The target is ribosome maturation factor RimM from a Bacteroidota bacterium.

Target sequence: MDPLYENFITVGKIGKPFGVKGYFNVIPYTDFPERFLNVKSLYLYNENKKIFIKNKDFFIYNIEDVIVNSEKIRMKFSDYNSIDEIKNLINLYLLIEEKNKHIPESGKPYYYELIDLKAFNGEDYLGHITGIENYGSDDLLKIQLTSGKEILIPYINEFIKEINLKNKTIRLNLIEGFLNN

Starting minibinder: SRKEKVRITIKVIKKFLPFYTEEASSKIKEIVKKGELTEKDIDELKEIIENGVKGDSPEAQAAKETLLNLLKELQ

Structure prediction before any mutation:
Amino acid sequence: MDPLYENFITVGKIGKPFGVKGYFNVIPYTDFPERFLNVKSLYLYNENKKIFIKNKDFFIYNIEDVIVNSEKIRMKFSDYNSIDEIKNLINLYLLIEEKNKHIPESGKPYYYELIDLKAFNGEDYLGHITGIENYGSDDLLKIQLTSGKEILIPYINEFIKEINLKNKTIRLNLIEGFLNN
Amino acid sequence: SRKEKVRITIKVIKKFLPFYTEEASSKIKEIVKKGELTEKDIDELKEIIENGVKGDSPEAQAAKETLLNLLKELQ
């Protein structure tokens, strides 16, 4: 049986070929096109026919290369090395499995972008993010304080004042009790 | 306000439930479901949170310490 569509998230669409070696442009269905740098494999879906498109005996397509520049996202699948080989893939949708849901929603940072951010509570420097813990549907930020102690902060809107990836900072607005000595 | 601090505290408690046994988690959920915390509720929560931790990982201990401190700040 083909993969079950309800277990997938649409992240983009295959556009025109780029070059002669099997690269193609990607039309992103995300505000954060750099998310494609974290995707190692995916599935292709024909929306009109409601079917997944086979890669030989399987449905998974392995990504060999992704190039992101200011104007375009370009991608190449393993074993697809010419325009003729990708010609029938044009306009197919790019889907990832829902279990890869940690690839962020529009407007949210990737987990790897959160690592090593300098964390502040108001103007007070706390330390830095060392990891993200997930124990169900929700994330907890792991922060190593300047004392060396680690704390867990729920990754919720009430606590997040600002994330600035350019300056590598995260500013929190914590309620009393989180930072006791 | 205290009302908002209680609401957020309950939200945090719910996020840390995976560190607790099923028995402790069920008791905690029952106490917090009305969205308010009396002093009796806080005292009951402190005992459950102190004693109901699943395992002894550093993460579970950090969560326990945080929850106890948050509850103290409501009193």

All structures and outcomes here are computed predictions, plausible but not checked by experiment.

## N69K

Q: Binder N69, on helix 4, touches target G177 and hydrogen-bonds to N180. How does N69K compare with the starting design, our first reference?

A: It is predicted to weaken binding and is dropped. Lysine touches both residues but loses the hydrogen bond and sits near the positive target K149. Both effects may contribute.

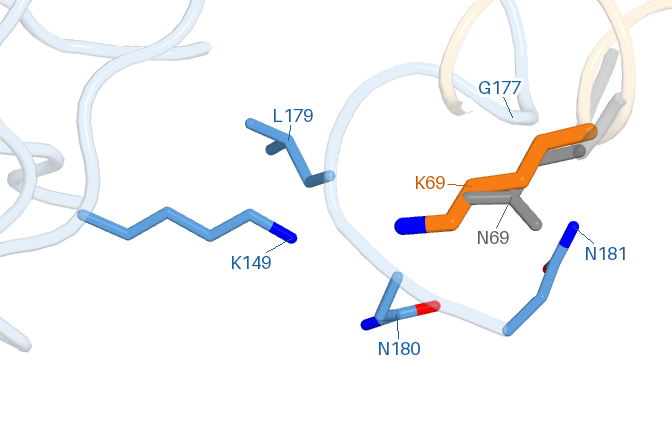
N69K near target K149, G177 and N180, with the old side chain gray, the new one orange and target residues blue. In every panel, a dashed line is a polar contact in that particular model; some don't hold up in repeat predictions, and the text doesn't count them.

## K15Y and L70I

Q: Binder K15, on helix 1, touches target P154 and forms a salt bridge with D138. Binder L70, on helix 4, meets target I175, G177 and F178. What do K15Y and L70I do together?

A: The mutant scores above the reference and replaces it. I70 keeps the same partners, while Y15 gives up the salt bridge and lies across target D138, L140, P154 and I156. Broader hydrophobic coverage may explain the gain, though this pair alone cannot assign the credit.

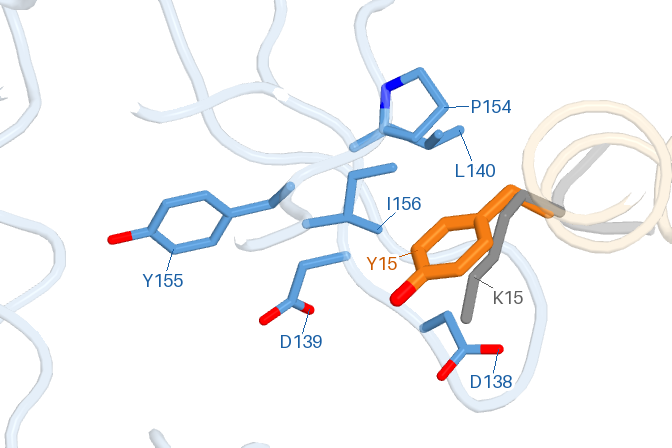
K15Y with target D138, L140, P154 and I156.

## F16L and E59R

Q: Binder F16, on helix 1, rests against target L140, L152 and P154. Binder E59, on helix 4, touches target L152 and forms a salt bridge with K142. What follows from F16L with E59R?

A: This is a far poorer predicted binder, and the reference stands. The mutant cannot be placed reliably, so its contacts are unknown. Losing the ring could loosen the packing, and arginine could repel target K142.

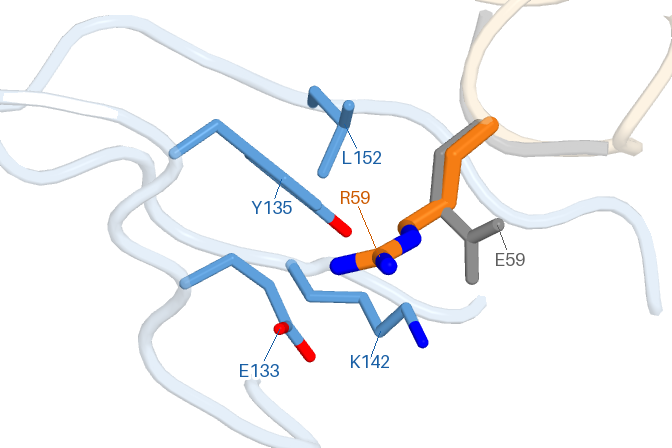
E59R, overlaid on the earlier design's pose, near target K142 and L152.

## K11H

Q: Binder K11, on helix 1, lies against target I156 and E158, pairing with the latter's charge. What does K11H do?

A: It scores far below the reference and is discarded. Histidine keeps only the I156 contact, and binder R7 and I8 also stop packing against target E158. Shorter and mostly neutral, histidine probably cannot supply the reach and charge that the salt bridge needs.

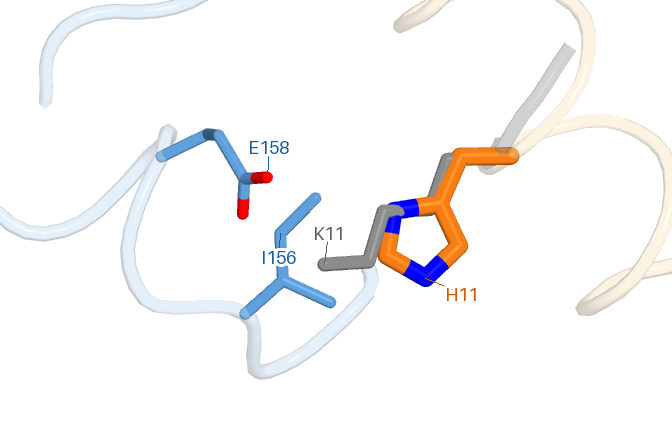
K11H beside target I156 and E158.

## F19K

Q: Binder F19, on helix 1, contacts target Y135, L140 and L152. How does F19K fare?

A: It is predicted to weaken binding greatly, so F19 stays. No dependable model of the complex emerges, but a charged amine is plausibly a poor substitute for a ring on this largely hydrophobic patch.

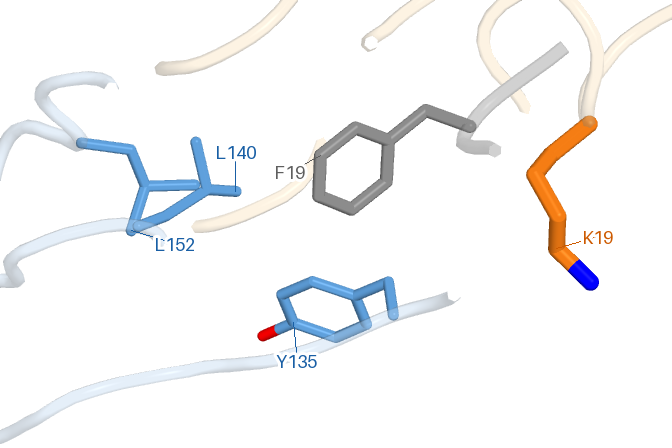
F19K, overlaid on the earlier design's pose, with target Y135, L140 and L152.

## Y15F and F19L

Q: Binder Y15 covers target D138, L140, P154 and I156, while binder F19 meets Y135, L140 and L152. What about Y15F with F19L?

A: The pair scores far below the reference and is not kept. F15 retains its partners, but L19 reaches only target Y135, and binder R7 stops packing against target E158. The contacts point toward the smaller residue at 19, although the missing hydroxyl at 15 may also matter.

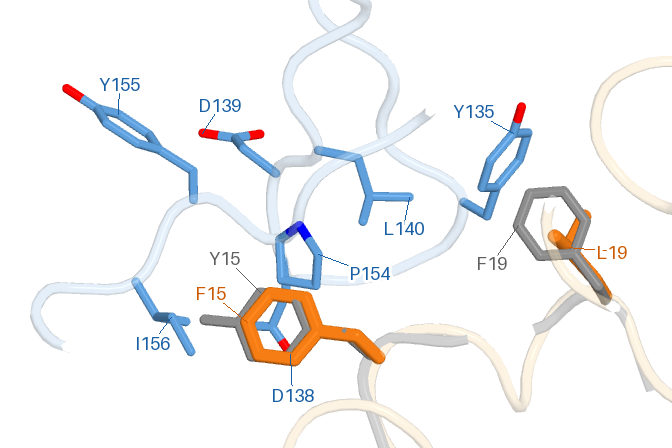
Y15F and F19L with target Y135, D138, L140, P154 and I156.

## F19M and E59W

Q: Binder F19 and E59 share target L152, with the ring also touching target Y135 and L140 and the glutamate pairing with K142. What happens with F19M and E59W?

A: The mutant is a poorer predicted binder and is set aside. M19 makes no lasting contact, while W59 meets target Y135 and L152. Helix 1 contacts also shift: binder Y15 gains a hydrogen bond to the target D139 backbone, but binder V12, F16 and P18 lose target P154, L152 and Y135, respectively. The new ring apparently cannot make up for this disturbed packing.

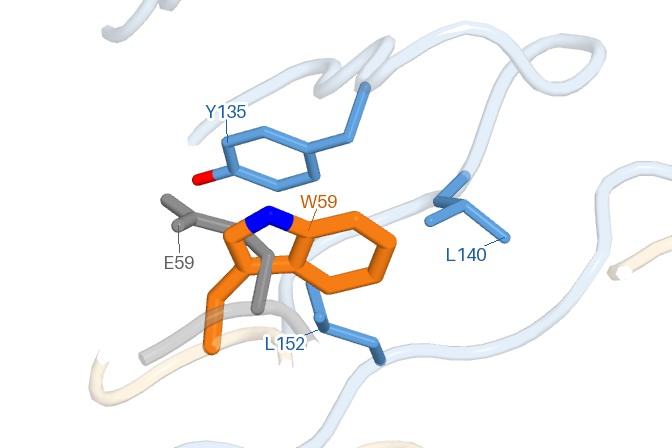
E59W near target Y135, L140 and L152, with the old binder overlaid on the new pose.

## T66L

Q: Binder T66, on helix 4, sits against target F178. What does the more hydrophobic T66L bring?

A: It scores below the reference, which keeps threonine. Leucine still touches F178 and adds no partner. The contacts leave the loss unexplained, though the space may be tight for a larger side chain.

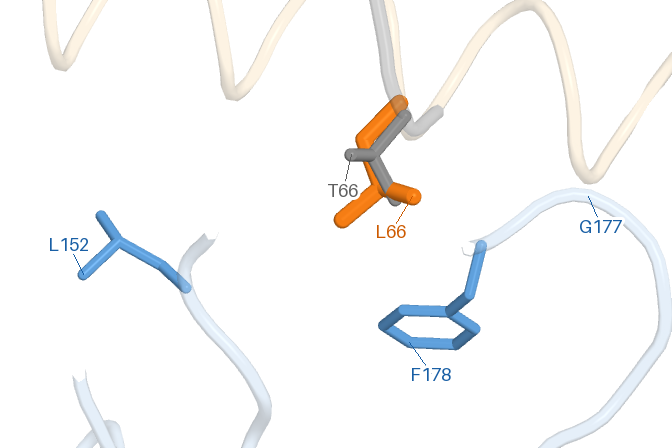
T66L near target L152, G177 and F178.

## E59L

Q: Binder E59 has a salt bridge to target K142 and touches L152. How does E59L compare?

A: It is predicted to strengthen binding and becomes the reference. Leucine nestles against target K142, E150 and L152. Elsewhere, binder N69 hydrogen-bonds to target N180 again, and binder K11 loses packing against target E158 but keeps its salt bridge. Nonpolar contact with L152 and the carbon portions of its charged neighbours seems worth more here than the ion pair.

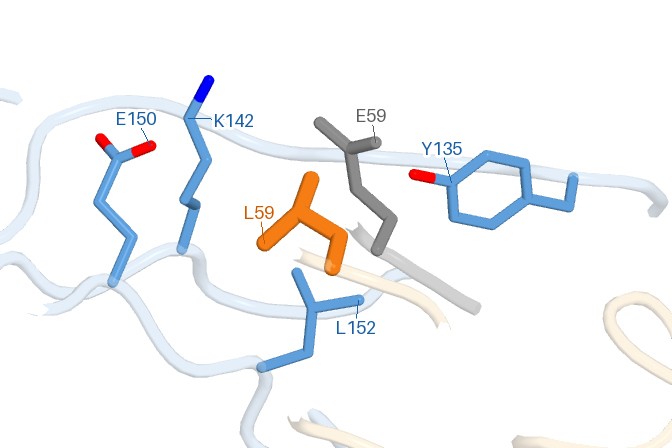
E59L with target K142, E150 and L152.

## Y15K

Q: Binder Y15 spans target D138, L140, P154 and I156. What if Y15K restores the starting residue?

A: The mutant scores below the reference, so tyrosine remains. Lysine recovers the D138 salt bridge but loses L140 and I156. This reversal isolates tyrosine's benefit, which probably comes from covering those hydrophobic residues.

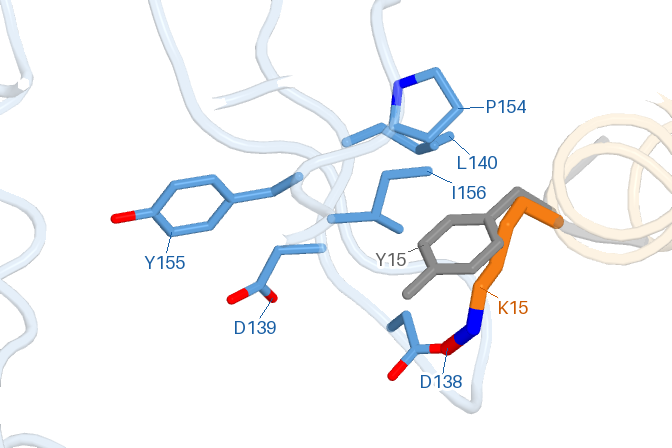
Y15K beside target D138, L140, P154 and I156.

## K11Y and E73R

Q: Binder K11 touches target I156 and pairs with E158. Binder E73, on helix 4, lies against the like-charged target E176. What comes of K11Y with E73R?

A: The result is a much poorer predicted binder, and neither mutation is kept. Its placement is too uncertain to read contacts. Losing the charge at 11 would fit the K11H result, but the effect of E73R alone is unknown.

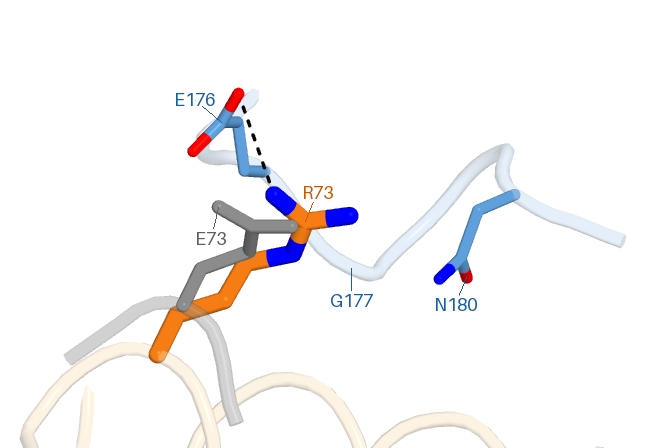
E73R near target E176, G177 and N180.

## T66S

Q: Binder T66 contacts target F178. What happens when T66S removes its methyl group?

A: This is a better predicted binder and the new reference. Serine keeps the contact and hydrogen-bonds to the F178 backbone. That target residue now meets binder F16 instead of V12, and binder L59 gains target I151. The smaller side chain may allow a closer fit and a better-placed hydroxyl.

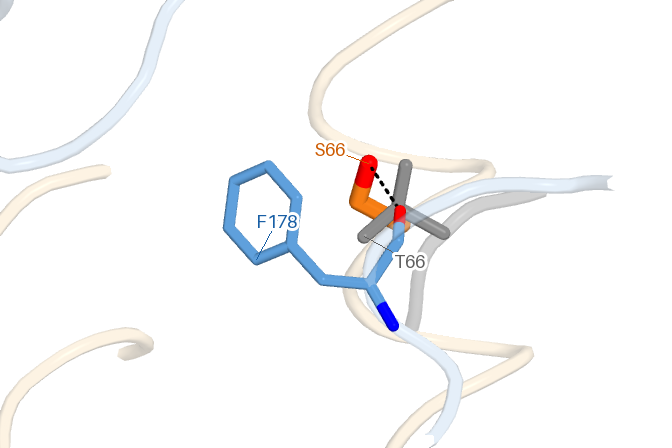
T66S beside target F178.

## Y15T and A62Y

Q: Binder Y15 rests on target D138, L140, P154 and I156, while binder A62, on helix 4, only grazes target K149, E150 and I151. How do Y15T and A62Y fare together?

A: They score far below the reference and are dropped. T15 hydrogen-bonds to target D138 but loses I156. Y62 meets target I151 and L152, hydrogen-bonding to the latter's backbone, while binder F16 loses L152 and binder L59 loses K142 and E150. The new bonds apparently do not repay the lost packing, and either mutation could be responsible.

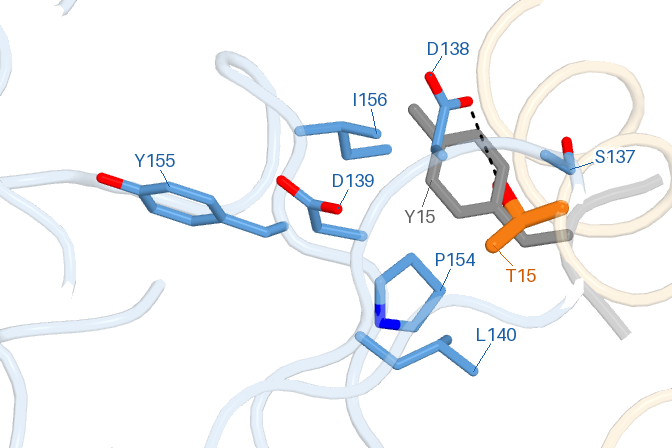
Y15T with target D138, L140, P154 and I156.

## L59I and E65G

Q: Binder L59 touches target K142, E150, I151 and L152, and binder E65, also on helix 4, forms a salt bridge with target K149. What do L59I and E65G do?

A: They are predicted to weaken binding, leaving the reference unchanged. I59 keeps the same partners, whereas G65 loses the bridge and merely brushes target N181. Glycine, which also tends to destabilize helices, is the likelier cause, though it is not tested alone.

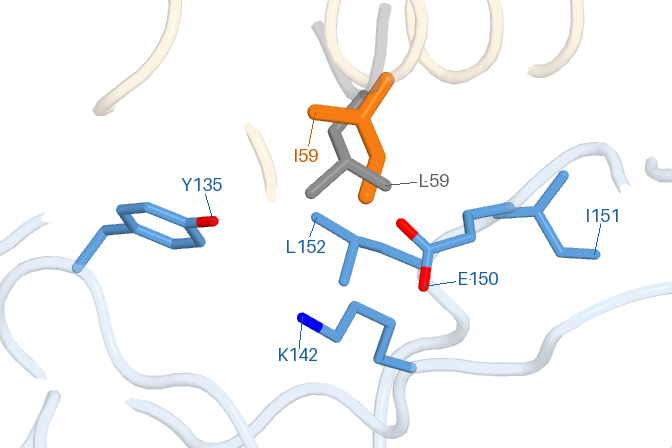
L59I with target K142, E150, I151 and L152.

## S66L

Q: Binder S66 touches target F178 and hydrogen-bonds to its backbone. How does S66L compare?

A: It scores far below the reference, so serine stays. Leucine touches F178 without the hydrogen bond, binder F16 loses F178, and binder R7 stops packing against target E158. Together with T66L, this suggests a site suited to a small polar residue.

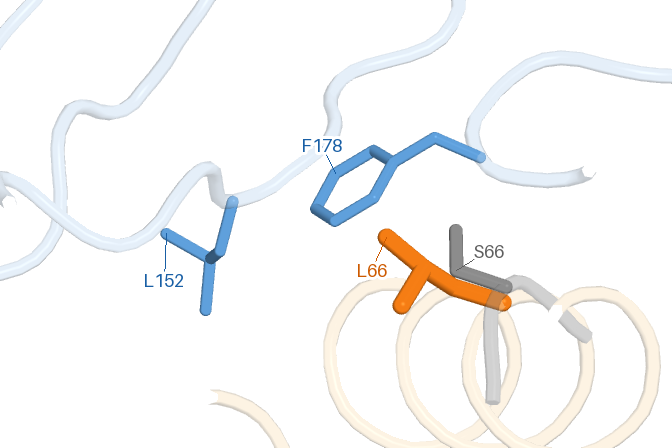
S66L near target L152 and F178.

## F19W

Q: In this reference, binder F19 lies against target Y135 and L152. What does the larger ring of F19W do?

A: It makes a poorer predicted binder, and phenylalanine is retained. Tryptophan has the same partners, so the contacts offer no explanation. Its shape may simply fit less well.

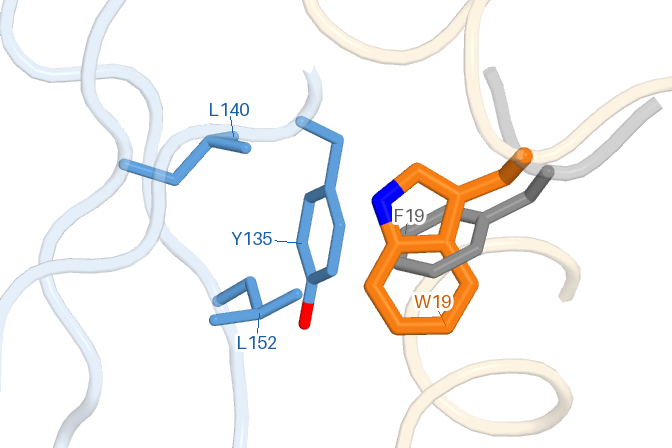
F19W with target Y135, L140 and L152.

## K54E

Q: Binder K54 sits in a loop, with no persistent target contact. What does the charge reversal K54E do?

A: Predicted binding is essentially unchanged, and the mutation is not adopted. Glutamate also stays clear of the target, which probably explains the indifference, although binder N69 gains packing against target N180.

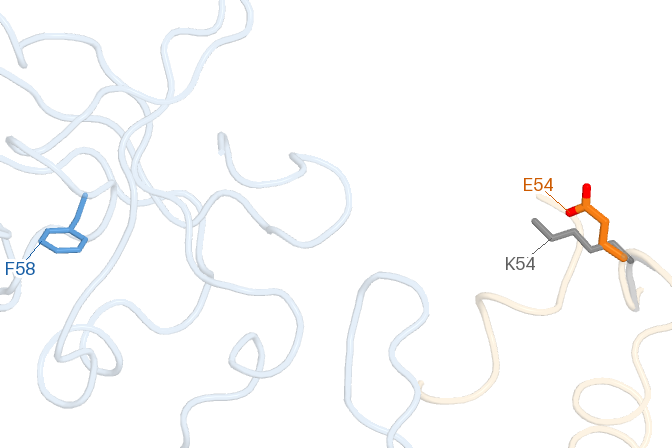
K54E with target F58.

## The resulting design

The best design is the reference established by T66S. It carries K15Y, E59L, T66S and L70I and is a far better predicted binder than the start, with a confidently modelled interface.

Final sequence: SRKEKVRITIKVIKYFLPFYTEEASSKIKEIVKKGELTEKDIDELKEIIENGVKGDSPLAQAAKESLLNILKELQ

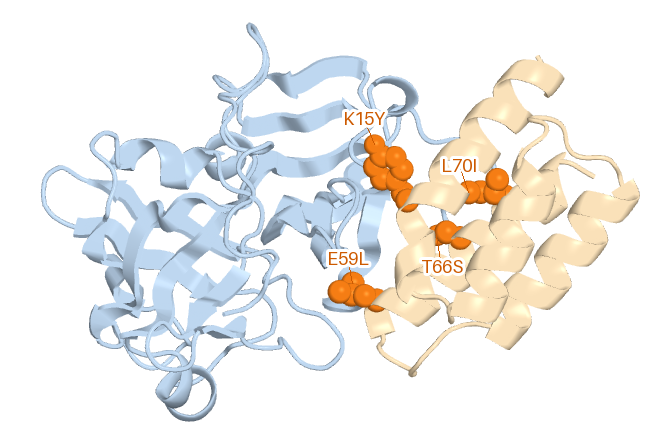
The final complex, with the target pale blue, the binder pale orange and side chains that differ from the start as orange spheres.

## What this target wants

The predictions favor hydrophobic coverage of target Y135, L140, L152, P154 and I156 by the helix 1 rings Y15, F16 and F19. Tyrosine outscores lysine at 15, and phenylalanine outscores both lysine and tryptophan at 19. Binder I8 and V12, never varied, extend this packing to target F159. Position 11 appears to need a long positive side chain for target E158.

On helix 4, they favor leucine at 59 against target L152, a small hydrogen-bonding serine at 66 for the target F178 backbone, and asparagine at 69 for target N180. Binder E65 pairs with target K149 and binder I70 covers target I175 and F178, though neither is tested alone.

The predictions argue against leucine's bulk at 66, lysine at 19 or 69, removing the charge at 11, and giving up the aromatic packing of helix 1 for extra polar contacts.